Client: The target is a post-transcriptional regulator from Bacillaceae, possibly a single domain of it. The site is mostly helical, with some loop residues.

Target sequence: MNHFKDQWIKYKISELHPKDITHYGSLYGIDVSHEEAVALLHLVKTNQWSLDDKDSLLHLLHNAKKAVTPKTYQLLEKLFHEYIR

Starting antibody Fv: VH: EVQLLESGGGLVQPGGSLRLSCAASGFTISDFMMSWVRQAPGKGLEWVSSISLMLGKTYYADSVKGRFTISRDNSKNTLYLQMNSLRAEDTAVYYCARIGLLFISSDNNQSVWGQGTTVTVSS VL: QAVLTQPASLSASPGASASLTCTLRSGISLSWIMLYWYQQKPGSPPQYLLRYFFELLKQQGSGVPSRFSGSKDASANAGILLISGLQSEDEADYYCMIFHGYRQVFGGGTKLTVL

In silico complex, binder last:
């Protein structure tokens, strides 16, 4: 378990703004709305997860499905599958 | 072996057209963001155009918007740049580039550049 | 629009270290932006060196010596390419690049001379 790595990343995420999420969406040709970005950031900040725990990341992904458009969800799903490869 | 090979450059008069090609091998072109980047003689690198990996959205620098069109042919694994209404300031070496985007997983996500093809726009 | 500023030239001695800066203008934070570095020798295409987001999310290009490293200076809103143990073949132009939205933004490049 990489406790220090997870703590560091979660600390960096506390500095993240919805506009940063929107910027990265555009690299994949996906227009992530402000409302979607706010919802995603809230999910990441309020749920327990670990970069070394694939099941925790899958749970986070499933919770995101309820909060975003199908296009945004497709992006998140692609990122998840690329991460676990 | 991942490779990009540009072709289609040449000498053309102002107002003319050229079509650049970039043949990709060793990877599937639609899995990556692909870009055209140019370098005028003695100058730095300037982004021209990109096509995104998921939806294939096309993006252009303001200096070329309306004149240049990026596209890809997935069956030929080839990227294109159609350049119309060429101007002297378009004179440059044009590079095809694959851009690594993700924060994660490194091996297939490196940036790769082609050798470049020269476009000269001159009266 | 986003502007990356690099010093036009830098000189350093063989065996020394060179610190190449890439500064993003005020109002846009580099903290959450992936920073890319490329090397270009005369007559050749650019070559990918590395990218840096933060220490836990970075990538060294294949075949790039470990003496090349990336970092960020948050107080200066700048990226840094550090080249230690300078060798004569490190003499080249160096470009930084970011994405700002969909746009690829390059710095103006730094010509490194190894004297």
């Amino acid at each position: 378990m990489n406790h220090f790595k997870d703590q560091w990343i979660k600390y960096k995420i506390s500095e993240l703004h919805p506009k940063d999420i929107t910027h990265y969406g555009s690299l994949y040709g996906i227009d992530v709305s402000h409302e979607e970005a706010v919802a995603l950031l809230h999910l990441v900040k309020t749920n327990q997860w670990s970069l070394d725990d694939k099941d925790s990341l899958l749970h986070l992904l499933h919770n995101a499905k309820k909060a975003v458009t199908p296009k945004t969800y497709q992006l998140l799903e692609k990122l998840f599958h690329e991460y676990i490869r | 072996e991942v490779q990009l090979l540009e072709s289609g450059g040449g000498l053309v008069q102002p107002g003319g057209s050229l079509r650049l090609s970039c043949a990709a091998s060793g990877f599937t072109i639609s899995d990556f963001m692909m870009s055209w980047v140019r370098q005028a003689p003695g100058k730095g690198l300037e982004w021209v155009s990109s096509i995104s990996l998921m939806l294939g959205k096309t993006y252009y620098a303001d200096s070329v918007k309306g004149r240049f069109t990026i596209s890809r042919d997935n069956s030929k694994n080839t990227l294109y740049l159609q350049m119309n209404s060429l101007r002297a300031e378009d004179t440059a070496v044009y590079y095809c580039a694959r851009i690594g985007l993700l924060f994660i997983s490194s091996d297939n996500n490196q940036s790769v550049w082609g050798q470049g093809t020269t476009v000269t726009v001159s009266s | 629009q986003a502007v990356l500023t690099q010093p036009a030239s830098l000189s350093a001695s063989p065996g020394a270290s060179a610190s190449l800066t890439c500064t993003l203008r005020s109002g846009i934070s580099l903290s959450w932006i992936m920073l890319y570095w490329y090397q270009q020798k005369p007559g050749s295409p650019p070559q990918y060196l590395l990218r840096y987001f933060f220490e836990l999310l970075k990538q060294q290009g294949s075949g790039v010596p470990s003496r090349f490293s990336g970092s960020k200076d948050a107080s200066a809103n700048a990226g840094i390419l550090l080249i230690s143990g300078l060798q004569s073949e490190d003499e080249a132009d160096y470009y930084c690049m970011i994405f700002h939205g969909y746009r690829q933004v390059f710095g103006g490049g730094t010509k490194l001379t190894v004297l």

Consultant: Every structure and outcome here is a computed prediction, not an assay result. Numbering runs sequentially along each chain, without an antibody scheme. Each trial is compared with the parent sequence, meaning the best design so far.

Client: How does heavy-chain Phe103Leu fare against the target?

Consultant: It is predicted to fare about equally. In CDR-H3, the phenylalanine rests against target Tyr24, while leucine finds no lasting contact. That ring contact appears dispensable, and the parent sequence stays.

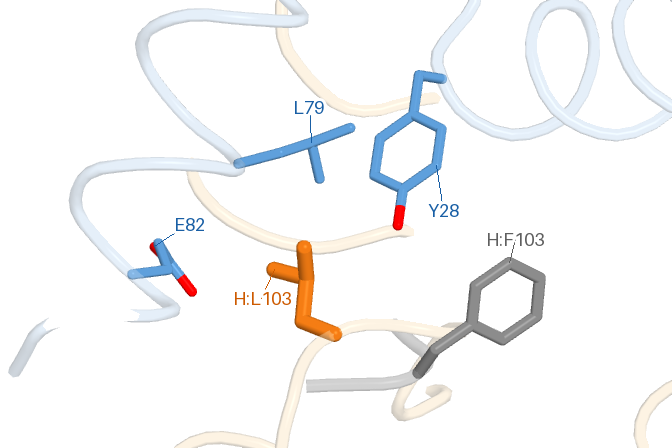
Heavy-chain Phe103Leu near target Tyr28, Leu79 and Glu82, with the old binder overlaid on the new pose, the old side chain gray, the new orange and target residues blue. The close-ups each come from a single predicted structure, whose polar contacts are dashed; the text follows the consensus of the predictions, so the two can differ.

Client: Does heavy-chain Leu102Phe improve binding, or is it a liability?

Consultant: Neither; it is predicted to be neutral and is not kept. Leucine lies against target Tyr28, Leu79 and Glu82, whereas phenylalanine only grazes Tyr28. Light-chain Trp32 also loses target Ile13. The contacts don't explain why these losses cost so little.

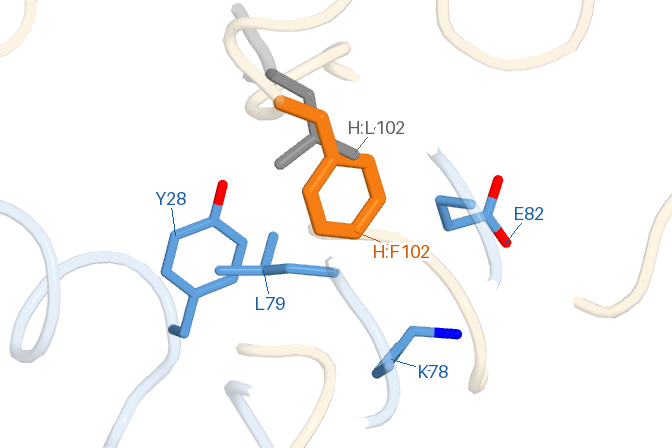
Heavy-chain Leu102Phe with target Tyr28, Lys78, Leu79 and Glu82.

Client: Describe the change in predicted affinity from heavy-chain Tyr59Glu with light-chain Leu56Ile.

Consultant: Predicted affinity holds steady, so neither is retained. Glutamate loses the tyrosine's hydrogen bond to the target Ser26 backbone. Isoleucine keeps target Lys5 and Trp8 and adds Ile9. Elsewhere, heavy-chain Ile104 gains target Leu79 and heavy-chain Met54 loses target Leu75. Gains and losses may cancel.

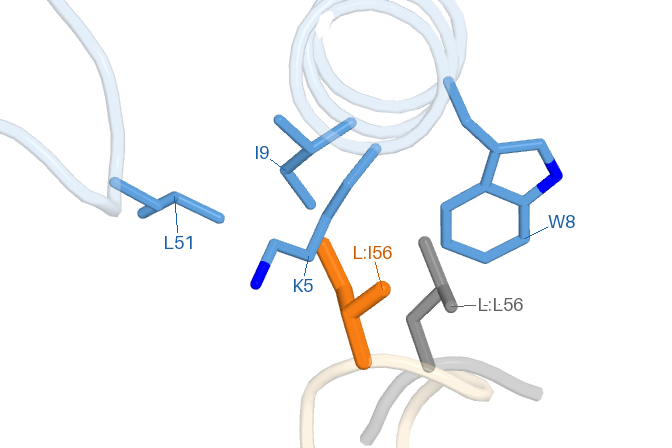
Light-chain Leu56Ile with target Lys5, Trp8, Ile9 and Leu51.

Client: Predict the effect of heavy-chain Ser52Phe on complex formation.

Consultant: Complex formation is predicted to be disfavoured. This small CDR-H2 serine sits against target Tyr28. With phenylalanine the antibody cannot be placed reliably, so crowding by the ring is only an inference.

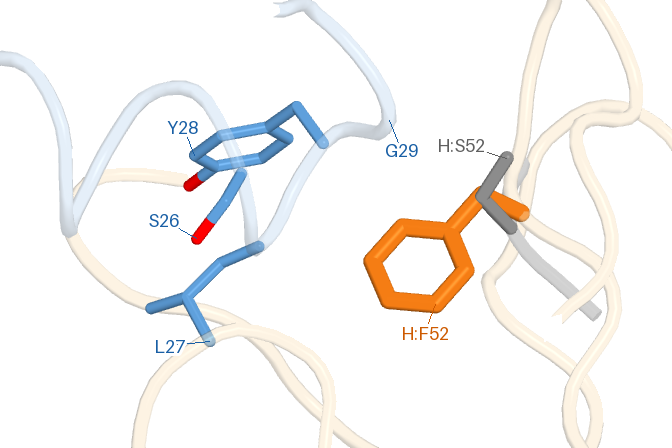
Heavy-chain Ser52Phe with target Ser26, Leu27, Tyr28 and Gly29.

Client: Would you expect heavy-chain Ser52Arg to destabilise the complex?

Consultant: Yes, the complex is predicted to be destabilised. No dependable binding arrangement emerges to replace serine's contact with target Tyr28. Arginine and phenylalanine differ chemically but are both large, which suggests limited room.

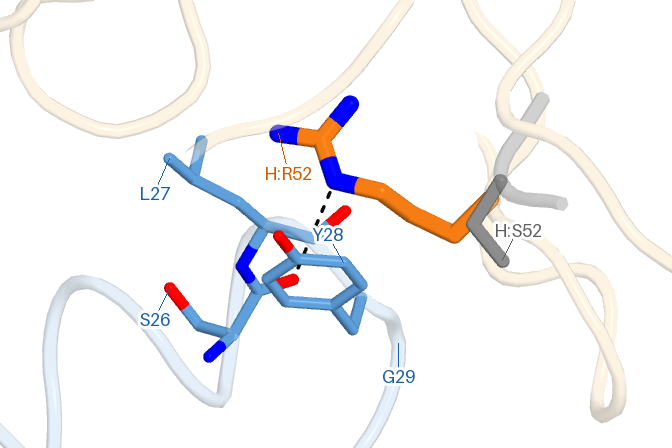
Heavy-chain Ser52Arg with target Ser26, Leu27, Tyr28 and Gly29.

Client: Would heavy-chain Ser52Tyr with heavy-chain Lys57Gln outcompete the parent sequence?

Consultant: No, it is predicted to lose, and its placement is uncertain. Tyrosine again puts bulk beside target Tyr28, while neutral glutamine cannot reproduce lysine's salt bridge to target Asp31. Either could contribute, and both are set aside.

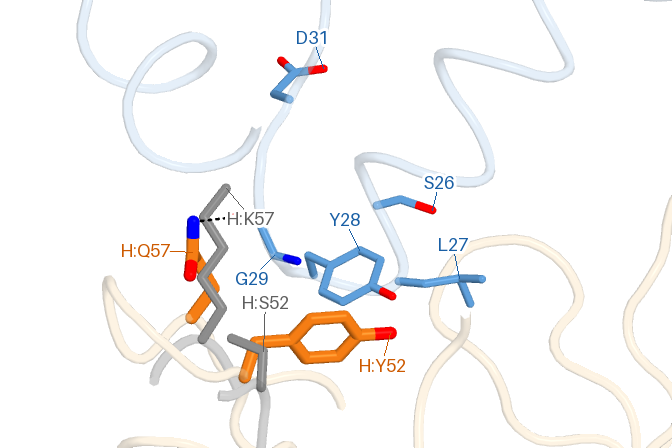
Heavy-chain Ser52Tyr and Lys57Gln with target Tyr28, Gly29 and Asp31.

Client: How does heavy-chain Met54Pro fare?

Consultant: About equally, by prediction, so methionine stays. It reaches target Gln74, Leu75 and Lys78, whereas the compact proline meets target Ile30. Heavy-chain Leu102 gains target Leu27, and the light-chain Met34 backbone loses its hydrogen bond to target Tyr24. Methionine's long reach seems replaceable.

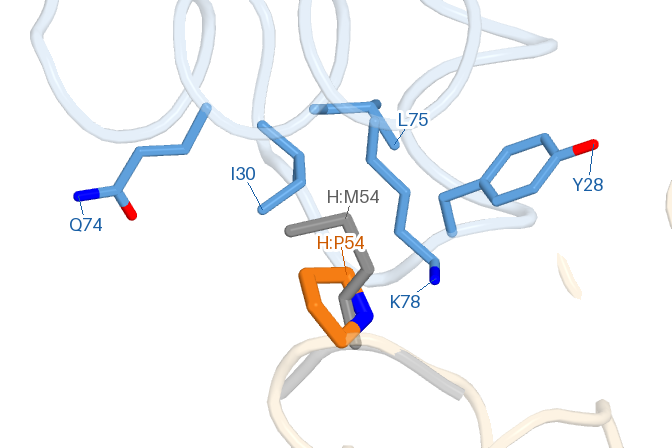
Heavy-chain Met54Pro with target Ile30, Gln74, Leu75 and Lys78.

Client: Is heavy-chain Lys57Asn with light-chain Leu56Trp an improvement or a liability?

Consultant: Neither; predicted binding is similar, and the pair is dropped. Asparagine trades the salt bridge with target Asp31 for a hydrogen bond to the target Gly29 backbone. Tryptophan keeps target Lys5 and Trp8 and adds Ile9 and Leu51. Among other shifts, heavy-chain Met54 loses target Gln74 and Leu75. The salt bridge looks dispensable, at least in this combination.

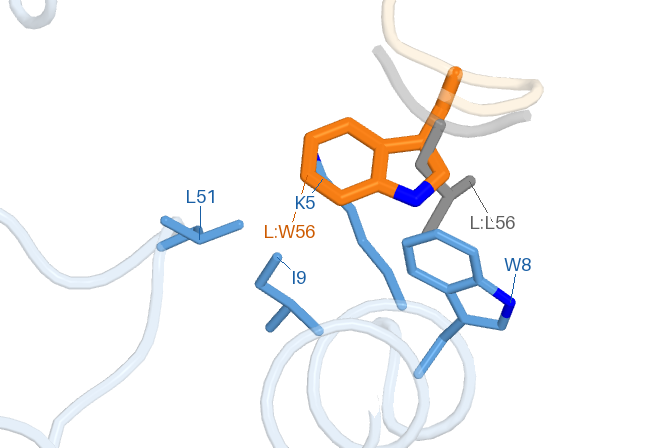
Light-chain Leu56Trp with target Lys5, Trp8, Ile9 and Leu51.

Client: What happens to predicted affinity with heavy-chain Leu53Phe and Ile104Tyr?

Consultant: Predicted affinity holds steady. Phenylalanine keeps target Tyr28 and adds Lys78, while tyrosine meets target Glu82 where isoleucine meets Tyr83. The added aromatic surface brings no evident benefit, and the parent sequence stands.

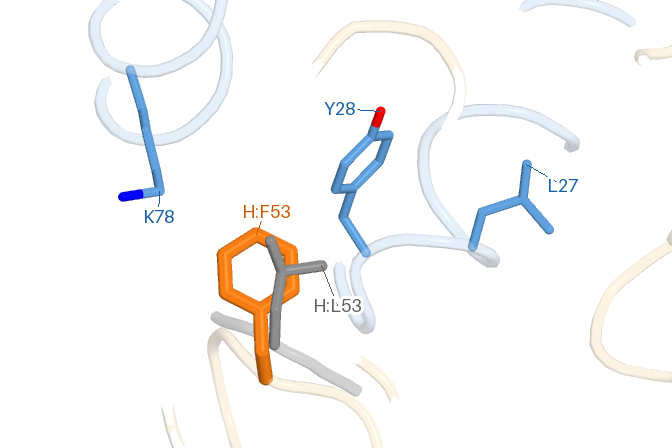
Heavy-chain Leu53Phe with target Leu27, Tyr28 and Lys78.

Client: Predict the effect of light-chain Phe54Trp on complex formation.

Consultant: It is predicted to leave complex formation unaffected. Both rings lie against target Trp8 and Ile9 from CDR-L2, and tryptophan also reaches Lys12. Phenylalanine may already cover the useful hydrophobic surface, and it stays.

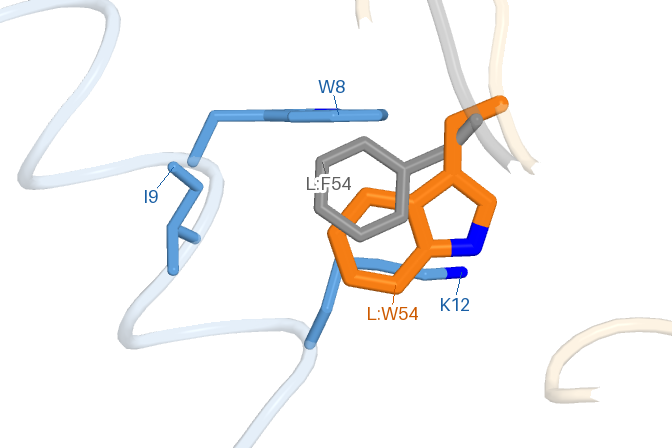
Light-chain Phe54Trp with target Trp8, Ile9 and Lys12.

Client: Would heavy-chain Lys57Arg with light-chain Trp32Asp destabilise the complex?

Consultant: Yes, destabilisation is predicted, with no trustworthy bound structure. The CDR-L1 tryptophan spans target Lys12, Ile13, Leu16 and Asp20. Aspartate removes that broad surface and could bring negative charge near Asp20. Arginine preserves the charge facing target Asp31, so losing tryptophan is the likelier cause, though this trial doesn't isolate it.

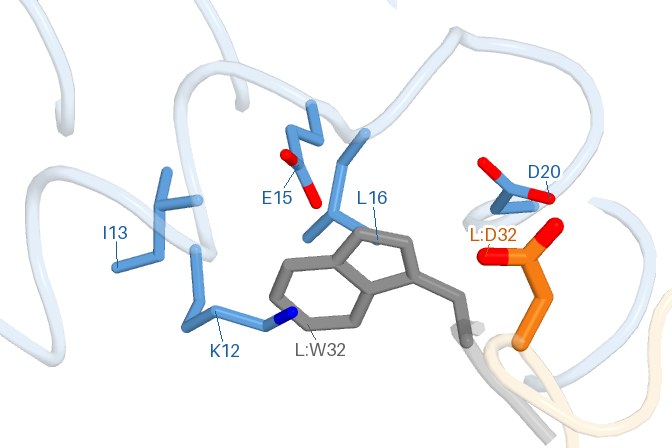
Light-chain Trp32Asp with target Lys12, Ile13, Leu16 and Asp20.

Client: Would heavy-chain Leu53Gly with light-chain Phe54Val outcompete the parent sequence?

Consultant: No, it is expected to lose, and its new contacts are uncertain. Glycine removes the side chain touching target Tyr28, and valine shrinks the one covering target Trp8 and Ile9. Lost hydrophobic packing at either patch could be responsible. The starting design remains the parent sequence.

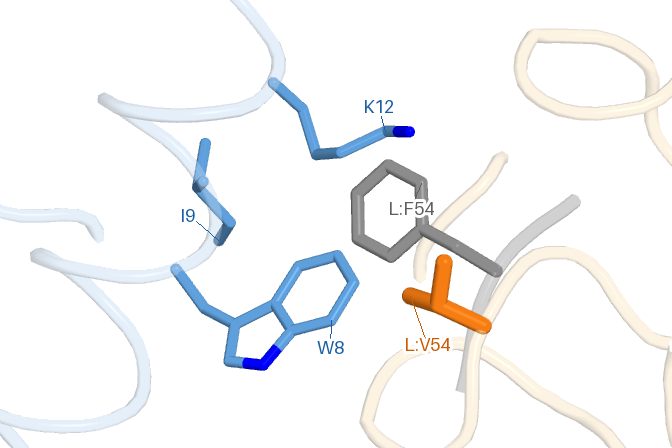
Light-chain Phe54Val with target Trp8, Ile9 and Lys12.

Client: How does heavy-chain Met33Tyr fare?

Consultant: It is predicted to fare far better, and becomes the parent sequence. Both side chains contact target Leu27 from CDR-H1. New hydrogen bonds appear elsewhere, from heavy-chain Ser52 to the target Gly29 backbone and from light-chain Ser31 to target Lys12 and Glu15. The rigid ring may seat both chains better, though its own contact doesn't explain so large a gain.

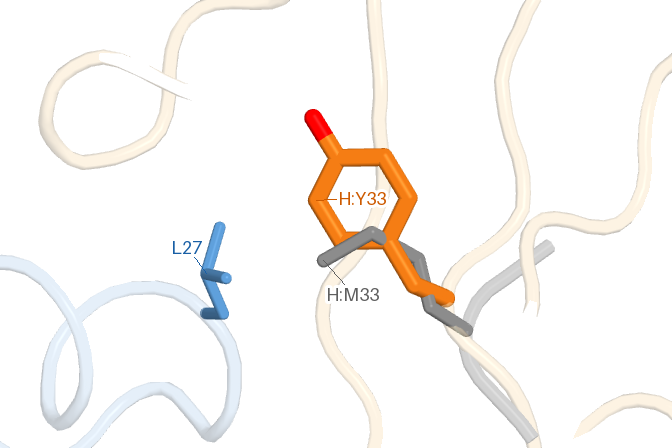
Heavy-chain Met33Tyr with target Leu27.

Client: Do heavy-chain Ser52Thr and Gly100Pro together improve binding, or are they a liability?

Consultant: They improve predicted binding, and both are carried forward. Threonine gives up serine's hydrogen bond but nestles against target Leu27 and Gly29 as well as Tyr28. Heavy-chain Tyr59 gains packing against target Ser26, while heavy-chain Met54 and Leu55 shed some contacts. Neither glycine nor proline steadily touches the target, though proline may stiffen CDR-H3. The credit cannot be divided between the substitutions.

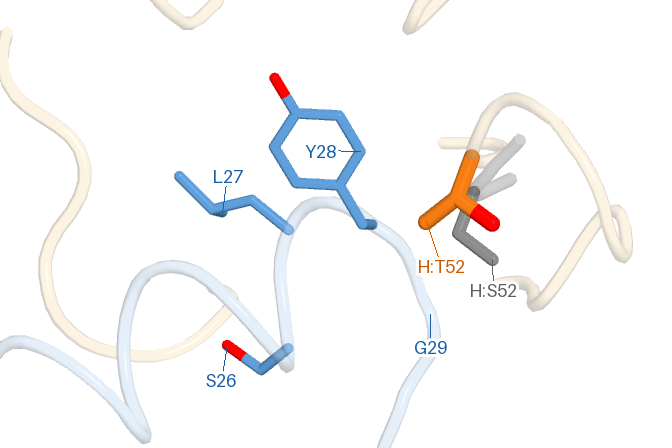
Heavy-chain Ser52Thr with target Ser26, Leu27, Tyr28 and Gly29.

Client: Describe the change in predicted affinity from heavy-chain Phe103Leu in this parent sequence.

Consultant: Predicted affinity holds steady again. Here phenylalanine has no persistent contact, and leucine only brushes target Tyr28 and Leu79. The choice seems to matter little in either background, so phenylalanine stays.

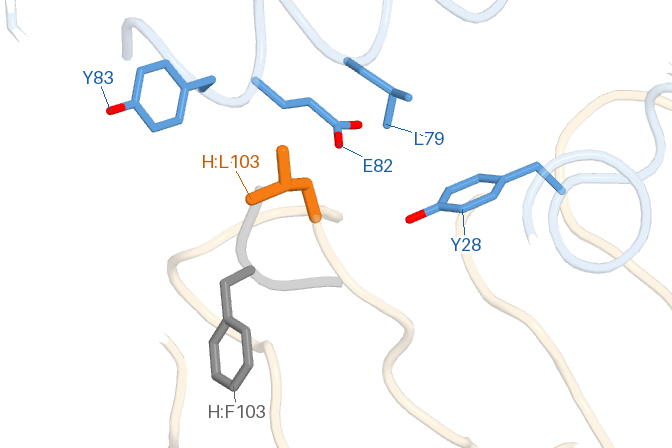
Heavy-chain Phe103Leu near target Tyr28, Leu79, Glu82 and Tyr83, with the old binder overlaid on the new pose.

Client: Predict the effect of heavy-chain Leu55Gly on complex formation.

Consultant: Complex formation is predicted to be favoured, and glycine is kept. Leucine's contact with target Ile30 disappears, but neighbouring heavy-chain Met54 takes it over and forms a backbone-to-backbone hydrogen bond with target Tyr28. Heavy-chain Tyr59 loses its packing against target Ser26. Glycine's small size and flexibility may let CDR-H2 settle closer.

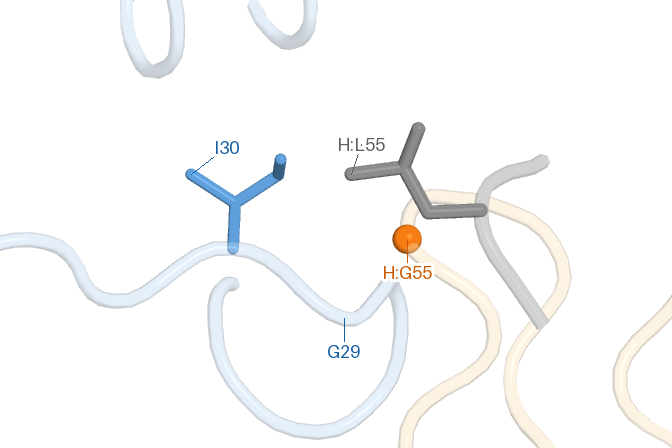
Heavy-chain Leu55Gly with target Gly29 and Ile30.

Client: Would light-chain Met34Val and Leu56Thr destabilise the complex?

Consultant: No, predicted stability stays about the same, and neither is adopted. Valine, like methionine, only skims target Tyr24. Threonine loses leucine's contact with target Lys5 and scarcely reaches Trp8, while light-chain His100 gains target His23, perhaps compensating.

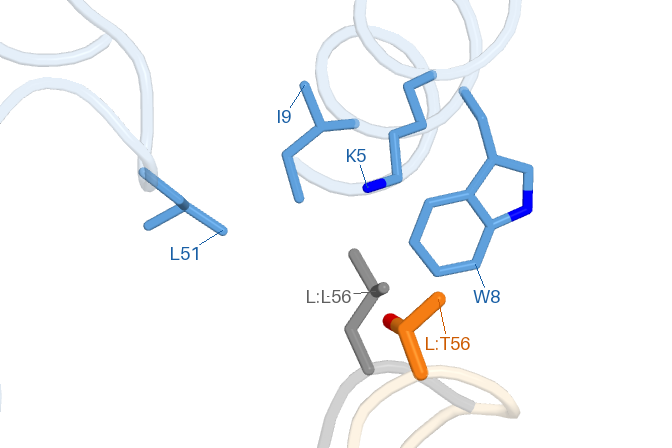
Light-chain Leu56Thr with target Lys5, Trp8, Ile9 and Leu51.

Client: Which design is best overall?

Consultant: The one carrying heavy-chain Met33Tyr, Ser52Thr, Leu55Gly and Gly100Pro. Its predicted binding is far better than the starting design's, and its interface is modelled with confidence.

Its sequence: VH: EVQLLESGGGLVQPGGSLRLSCAASGFTISDFYMSWVRQAPGKGLEWVSSITLMGGKTYYADSVKGRFTISRDNSKNTLYLQMNSLRAEDTAVYYCARIPLLFISSDNNQSVWGQGTTVTVSS VL: QAVLTQPASLSASPGASASLTCTLRSGISLSWIMLYWYQQKPGSPPQYLLRYFFELLKQQGSGVPSRFSGSKDASANAGILLISGLQSEDEADYYCMIFHGYRQVFGGGTKLTVL

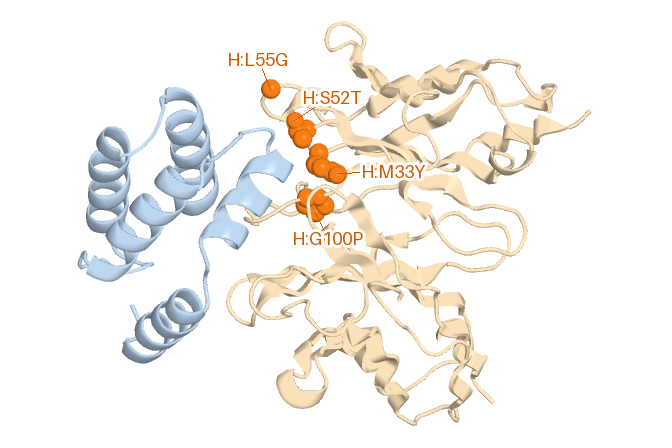
The whole final complex, with the target pale blue, the binder pale orange and side chains that differ from the start as orange spheres.

Client: What does this target want from a binder?

Consultant: The predictions favour close packing around target Leu27, Tyr28 and Gly29. Heavy-chain Tyr33 gives the clearest gain there, alongside hydrophobic contacts from heavy-chain Leu53, Leu101 and Leu102. They also favour a small residue at heavy-chain 52, with threonine supported only together with heavy-chain Pro100, and glycine at heavy-chain 55, beside the backbone hydrogen bond from heavy-chain Met54.

The favoured design also lays light-chain Trp32 across target Lys12, Ile13 and Leu16, with polar light-chain Ser31 hydrogen bonding nearby and aromatic light-chain Phe54 on target Trp8. Heavy-chain 54, 102 and 103 and light-chain 56 tolerate the replacements tried, and extra contacts alone need not raise predicted affinity.

The predictions argue against bulk at heavy-chain 52. Less certainly, because the evidence comes from paired substitutions, they also argue against stripping the large hydrophobic side chains from light-chain 32, light-chain 54 or heavy-chain 53.